# An antibody Fv against a RimJ/RimL-family N-acetyltransferase

Target, a protein N-acetyltransferase from Eubacteriales: MLRLRPFKPCDAQCVAQWCKDKDVYNKWGGMLIGEFPLSADDINKVYFEKNGHCEEPDNFYPMVAFDESGVVGHFIMRYIHGDNRVLRFGWVIVDNTKRGKRIGQNMLSLGLKYAFEILGVAEVTIGVFENNIPARKCYTSIGFHESPNIPAHMSEVDGEQWNTLELIITKEEFEKE

Starting antibody: VH: QVQLVQSGAEVKKPGSSVKVSCKASGGTFRLYDLSWVRQAPGQGLEWMGWINPNTGRTNYAQKFQGRVIITADESSNTAYMELNSLKSEDTAVYYCAKIFWIQKFKKGGSDFEVKTIWGQGTMVTVSS VL: DIVLTQTPLSLPVSLGDQASISCRSSQSPPPIYGYPPLHWYLQKPGQSPKLLIYKVSDRASGVPDRFSGSGSGTDFTLKISRVEAEDLGVYFCSQEGRLQPITFGAGTKLELK

The site centred on the target's Glu146–Ile150 loop and the stretch running on through Pro151 to the His153–Ser155 strand. Glu130, Asn163 and Leu165 lay to one side, and the helical residues Met31 and Leu32 marked another edge.

Antibody residues are labelled HC (heavy chain) or LC (light chain), and unlabelled residues belong to the target. Numbering is sequential along each chain. All structures and binding effects here were computed, not measured. Each candidate was built on, and compared with, the working design, meaning the best one so far.

## Around Met154

HC Thr28Ser + HC Ile102Phe was predicted to weaken binding. Both original side chains had packed against Met154. The phenylalanine still did, but the serine, a methyl group shorter than threonine, made no steady contact. HC Leu31 also left Leu165, while HC Tyr32 lost its packing on Ala152 and its hydrogen bond to the His153 backbone. The starting antibody remained the working design.

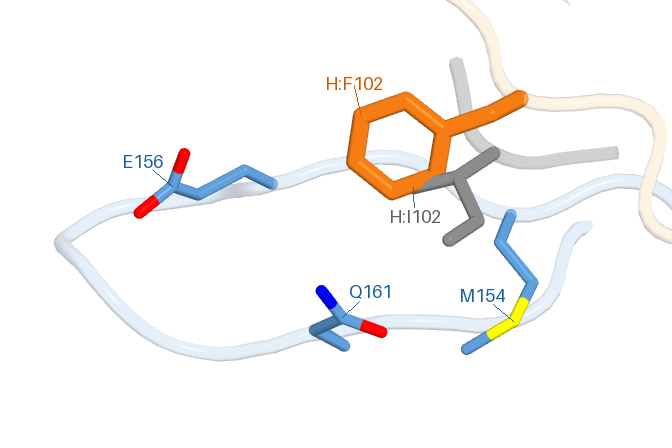
HC Ile102Phe near Met154, Glu156 and Gln161, with the old side chain gray, the new one orange and the target blue. Each close-up shows one of several predicted models, with close polar atoms joined by dashes; some don't hold up in repeat predictions, and the text doesn't count them.

For predicted binding, HC Ile102Ser + LC Leu99Ser was strongly detrimental. Side chains that had rested on Met154 and Asn149, respectively, became small polar ones that only grazed them, probably leaving too little surface buried. HC Leu31 and HC Tyr32 again lost contacts, and the pair was dropped.

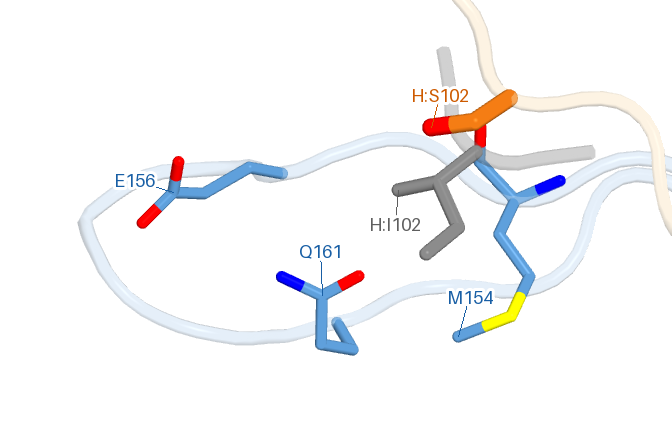
HC Ile102Ser with Met154, Glu156 and Gln161.

HC Arg30Val + HC Ile102Leu was computed to be very unfavorable and was set aside. Valine could not replace the arginine's salt bridge to Glu130. Leucine still packed on Met154, but HC Leu31 came off Asn163 and Leu165. Every replacement of HC Ile102 also coincided with HC Tyr32 losing its bond to the His153 backbone. Isoleucine's shape may have helped seat the neighbouring loop, although it was never changed alone.

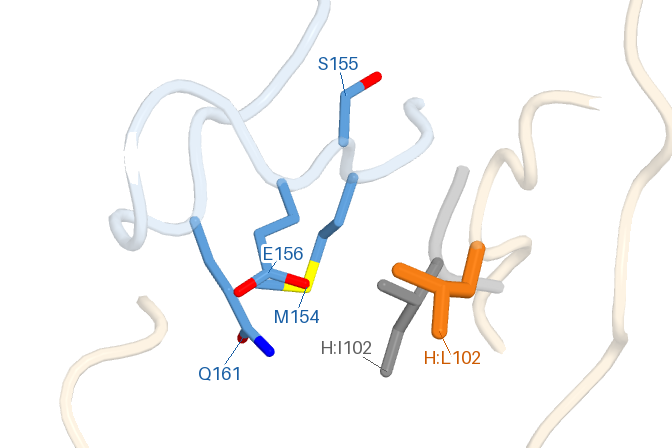
HC Ile102Leu beside Met154, Ser155 and Glu156.

## The rim of the site

Predicted binding after HC Asn54Thr + HC Phe105Ile was stronger, and this became the working design. The threonine gave up the asparagine's hydrogen bond to Glu146. In CDR-H3, isoleucine kept the phenylalanine's packing on Met31 and Leu32 but not on Ser155 and Glu156. HC Arg57 also left Pro148, and HC Gln103 lost its hydrogen bond to His153. A compact side chain may have suited the greasy helical patch, but these losses did not explain the gain.

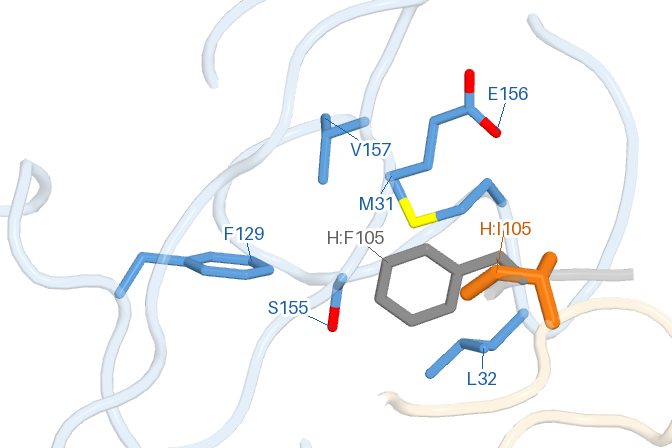
HC Phe105Ile among Met31, Leu32, Ser155 and Glu156.

With HC Tyr32Arg + LC Gln100Arg + LC Pro101Ala, modelled binding went up, and all three were carried forward. The tyrosine had lain against Ala152, His153, Met154 and Asn163. Its replacement instead packed on Leu165 and formed salt bridges with Glu130 and Glu146, a natural match for a long, positive side chain.

In CDR-L3, where the glutamine had made no steady contact, LC Arg100 hydrogen-bonded to the Pro148 backbone and packed on Asn149 and Pro151. LC position 101 stayed clear of the target. HC Trp101 and HC Gln103 gained packing on His153, and LC Leu99 a backbone bond to Asn149, while HC Leu31 and LC Arg98 lost contacts. The arginines were plausible contributors, but neither was isolated.

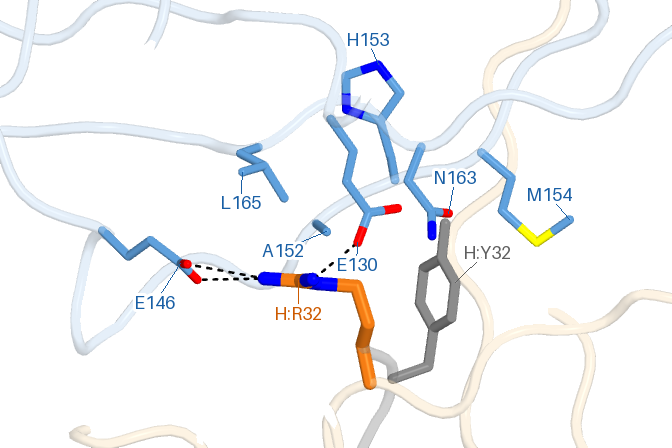
HC Tyr32Arg with Glu130, Glu146, His153, Asn163 and Leu165.

HC Asn52Ile + LC Gly34Leu made the antibody bind worse in the prediction and was not kept. The asparagine had only brushed Glu146, whereas isoleucine packed on Asn149 and Pro151. Leucine traded the glycine's backbone hydrogen bond to His81 for packing on Glu55. The pose shifted, and HC Arg32 lost its salt bridges. HC Arg30 picked up Glu146, but the new contacts apparently did not compensate.

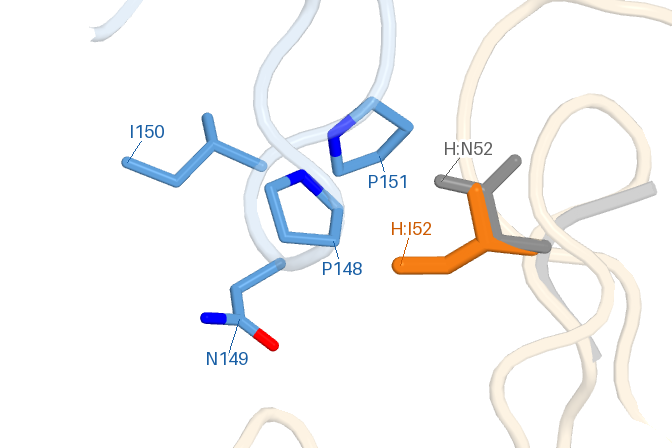
HC Asn52Ile near Pro148, Asn149 and Pro151, with the old binder laid onto the new pose.

## The Pro151 loop and its surroundings

LC Tyr33Asn + LC Arg100Trp was predicted to weaken binding greatly and was discarded. The tyrosine had packed on Ile150, Pro151, His153 and Glu166, with hydrogen bonds to His153 and the Pro151 backbone. The arginine had held the same loop. Without them the antibody could not be placed reliably, perhaps because asparagine lacked the ring's reach and tryptophan the arginine's flexibility.

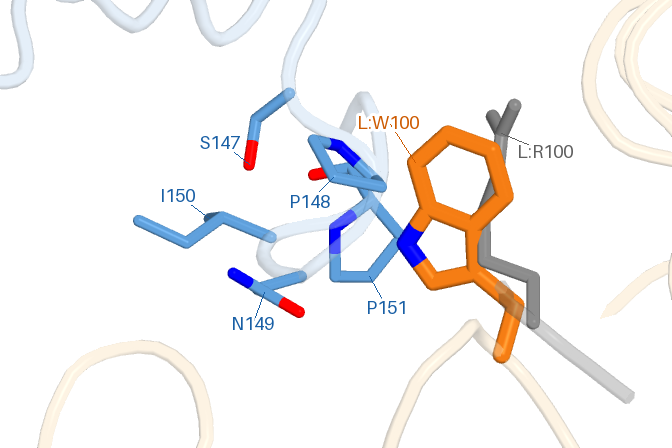
LC Arg100Trp beside the target's Ser147–Pro151 loop.

As far as computed binding went, HC Arg30Ala + LC Glu96Tyr was about neutral, so the working design stood. By then HC Arg30 only skimmed Glu130 and Asn163, and LC Glu96 scarcely reached Pro151, so there seemed little to lose. Neither replacement made steady contact. Elsewhere, HC Arg32 left Leu165, while hydrogen bonds appeared from HC Asn52 to Glu146 and from LC Arg100 to the Ser147 backbone.

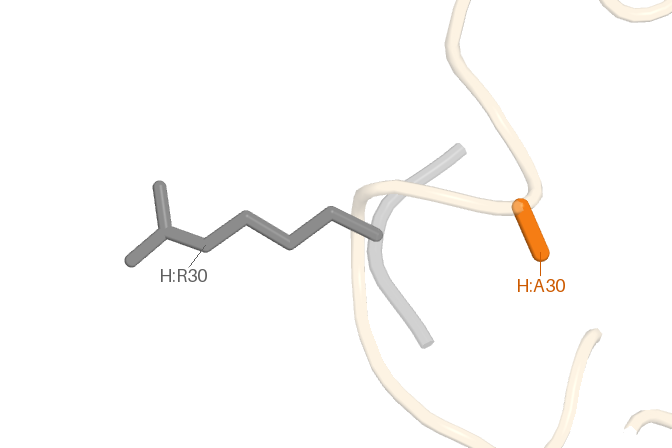
HC Arg30Ala, with the old binder laid onto the new pose and no target residue close enough to draw.

The predicted effect of HC Phe112Met + LC Ile32Lys + LC Leu99Tyr was unfavorable, and none was retained. Methionine preserved the packing on His153, and tyrosine kept the leucine's Pro148 packing and backbone bond to Asn149. The clearest change was at LC position 32, where nonpolar packing on Pro151 gave way to a hydrogen bond with the Asn149 backbone. Uncovering the proline ring may have cost more than that bond returned.

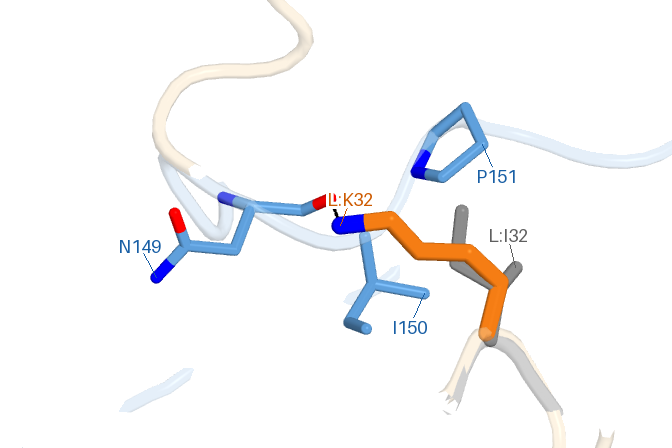
LC Ile32Lys next to Asn149, Ile150 and Pro151.

Binding after HC Asp33Leu + HC Phe100Ile was expected to be far weaker, and the pair was rejected. The aspartate's faint contact with Pro151 vanished, while isoleucine still packed on Met154. HC Arg32 left Leu165, but that had also happened in the neutral candidate, so the contacts did not account for so large a drop. An aromatic ring may have fitted the methionine better.

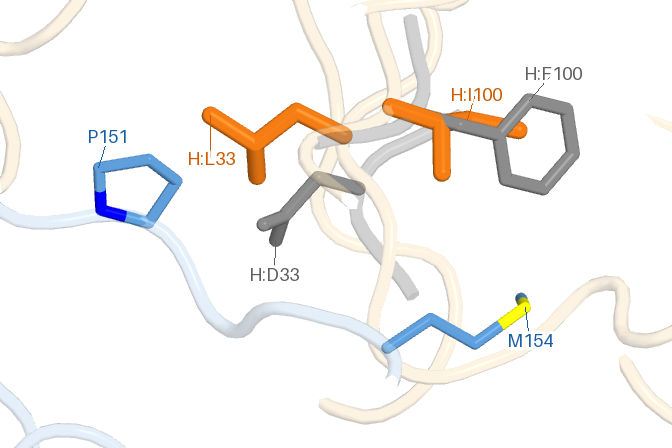
HC Phe100Ile and HC Asp33Leu with Pro151 and Met154.

With HC Thr55His + LC Ile32Asp, predicted binding fell sharply, leaving the working design in place. The threonine had been in marginal contact with Glu146, and the isoleucine had covered Pro151. No trustworthy pose emerged. As with lysine, a charge at LC position 32 may have been a poor partner for proline, though the bulkier histidine could also have been responsible.

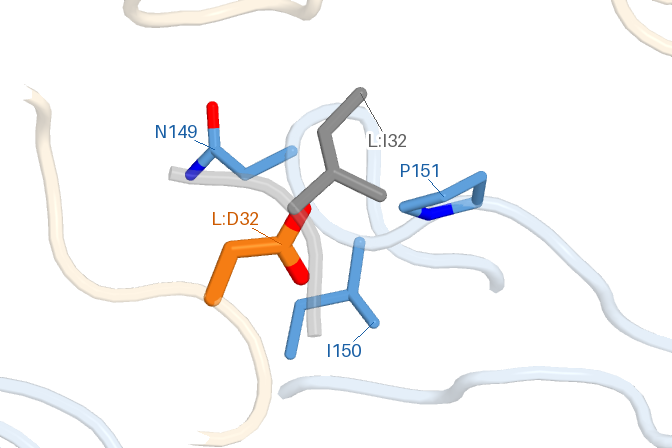
LC Ile32Asp next to Asn149, Ile150 and Pro151.

## The His153 strand

HC Phe112Trp + LC Arg98Phe made the modelled antibody bind worse and went no further. LC position 98 barely reached Asn149 before or after. The new tryptophan packed on His153 as the phenylalanine had, but HC Trp101 lost its own packing there, suggesting crowding. Since the methionine candidate had also fared worse, phenylalanine may have been the closest fit of the three.

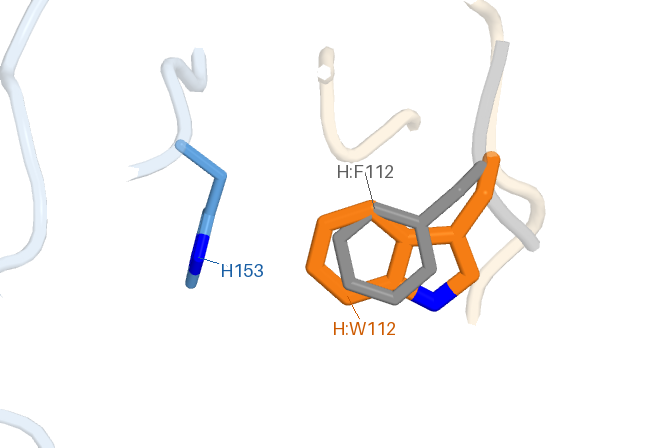
HC Phe112Trp against His153.

HC Trp101Gly + LC Tyr33His was predicted to weaken binding severely and was abandoned. Both original rings had packed on Pro151 and His153, and the tryptophan's backbone had hydrogen-bonded to that of Met154. Glycine removed one ring and histidine shortened the other. That probably stripped the centre of the interface, and the complex could not be modelled with confidence.

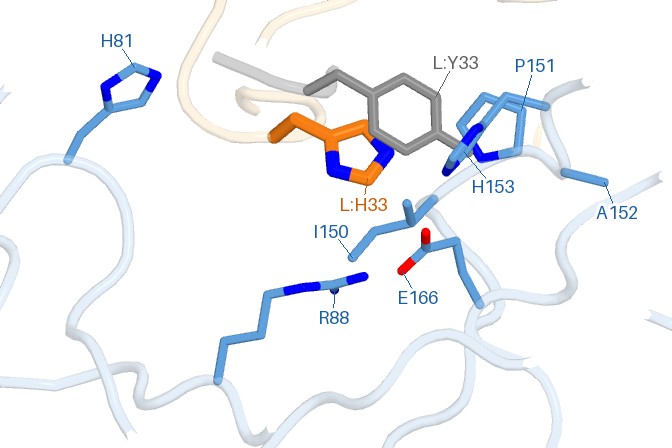
LC Tyr33His among Ile150, Pro151, His153 and Glu166.

For computed binding, HC Trp101Gln + LC Gly34Gln + LC Leu99Tyr was highly detrimental and was likewise dropped. The original residues had engaged Pro151–Met154, His81 and Pro148–Asn149, respectively, and the candidate had no dependable pose. LC Tyr99 had been accommodated earlier, so suspicion fell more on the missing indole ring or on the side chain added in place of glycine.

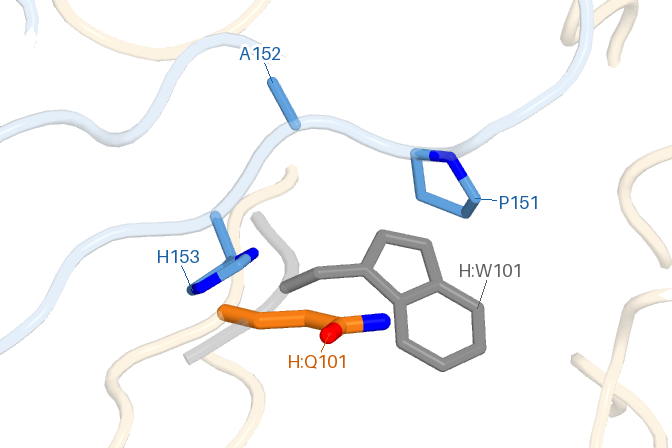
HC Trp101Gln beside Pro151, Ala152 and His153.

HC Pro53Ala + HC Gln103Met was predicted to be favorable and became the working design. Methionine retained the backbone hydrogen bond to Met154 and packed on Ser155, where the glutamine had packed on His153. HC position 53 made no steady contact in either form, but neighbouring HC Asn52 gained a hydrogen bond to Glu146. Either nonpolar packing along the strand or a more relaxed CDR-H2 could have helped.

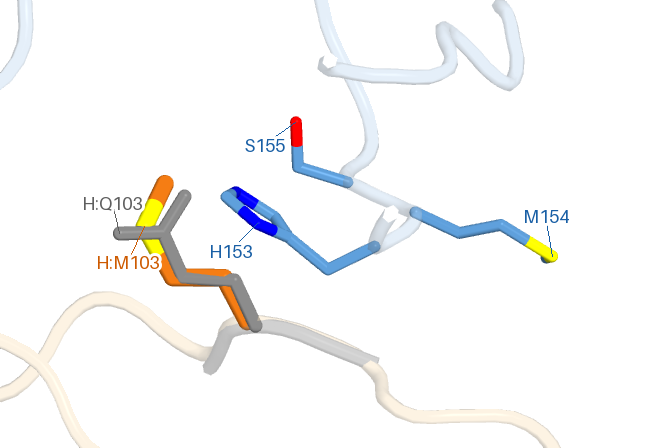
HC Gln103Met along His153, Met154 and Ser155.

## Near Glu146, Pro148 and Glu166

Predicted binding after HC Asn52Asp + HC Arg57Asn was about the same, and the working design was kept. Aspartate replaced the hydrogen bond to Glu146 with a nearby like charge, and asparagine lost the Pro148 packing that HC Arg57 had by then regained. LC Tyr33 lost packing on Pro151 and Glu166, while LC Ile32 picked up Ile150. The contacts did not explain why so little changed overall.

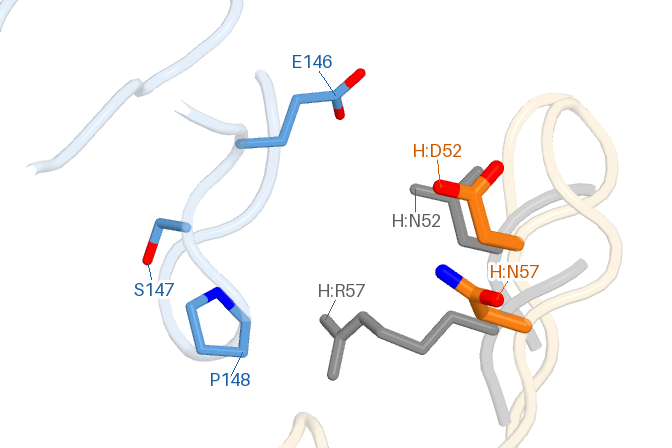
HC Asn52Asp and HC Arg57Asn near Glu146, Ser147 and Pro148.

With HC Arg57Tyr + LC Tyr33Gln, expected binding went down, and neither was adopted. HC position 57 again left Pro148, a loss the previous candidate had tolerated. Glutamine exchanged the tyrosine's broad packing and hydrogen bonds for a bond to Glu166, making it the likelier cause. LC Arg100 also lost packing on Asn149, while HC Gly108 gained a backbone bond to His53.

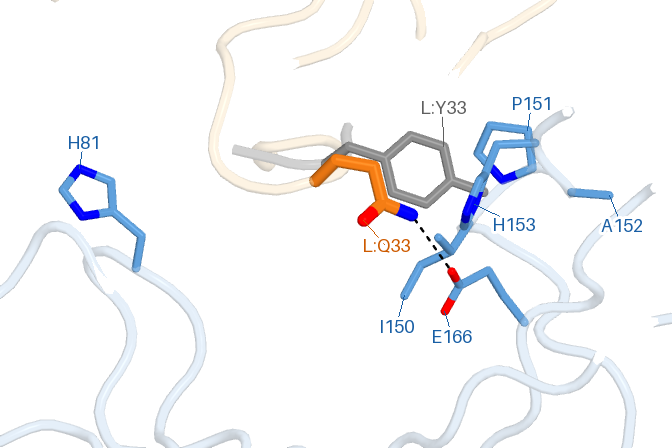
LC Tyr33Gln among Ile150, Pro151, His153 and Glu166.

## What the target wanted

The best design carried HC Tyr32Arg + HC Pro53Ala + HC Asn54Thr + HC Gln103Met + HC Phe105Ile + LC Gln100Arg + LC Pro101Ala. It was predicted to bind far better than the start, with a confidently modelled interface.

Final antibody: VH: QVQLVQSGAEVKKPGSSVKVSCKASGGTFRLRDLSWVRQAPGQGLEWMGWINATTGRTNYAQKFQGRVIITADESSNTAYMELNSLKSEDTAVYYCAKIFWIMKIKKGGSDFEVKTIWGQGTMVTVSS VL: DIVLTQTPLSLPVSLGDQASISCRSSQSPPPIYGYPPLHWYLQKPGQSPKLLIYKVSDRASGVPDRFSGSGSGTDFTLKISRVEAEDLGVYFCSQEGRLRAITFGAGTKLELK

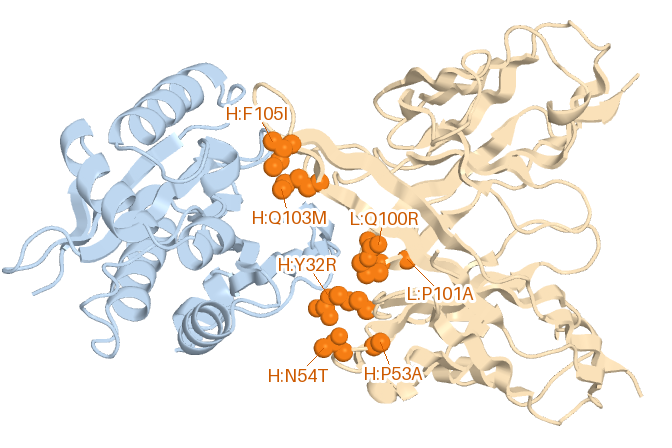
The final complex, with the target pale blue, the binder pale orange and the changed side chains as orange spheres.

Because substitutions came in groups, preferences at single positions remained inferences. The predictions favored aromatic cover over Pro151 and His153, from LC Tyr33, HC Trp101 and HC Phe112, with nonpolar LC Ile32 alongside. Around Met154 they favored HC Phe100 and HC Ile102, with backbone hydrogen bonds from HC Trp101 and HC Met103, and a compact HC Ile105 against Leu32. The acidic Glu130 and Glu146 suited HC Arg32, while the Pro148–Pro151 loop suited LC Leu99 and LC Arg100, which combined packing with bonds to its backbone.

HC positions 30, 52 and 57 and LC position 96 tolerated some changes in later working designs. The predictions argued against shrinking the central aromatics, enlarging HC Phe112, replacing HC Ile102, putting a charge at LC position 32, or adding a side chain at LC Gly34.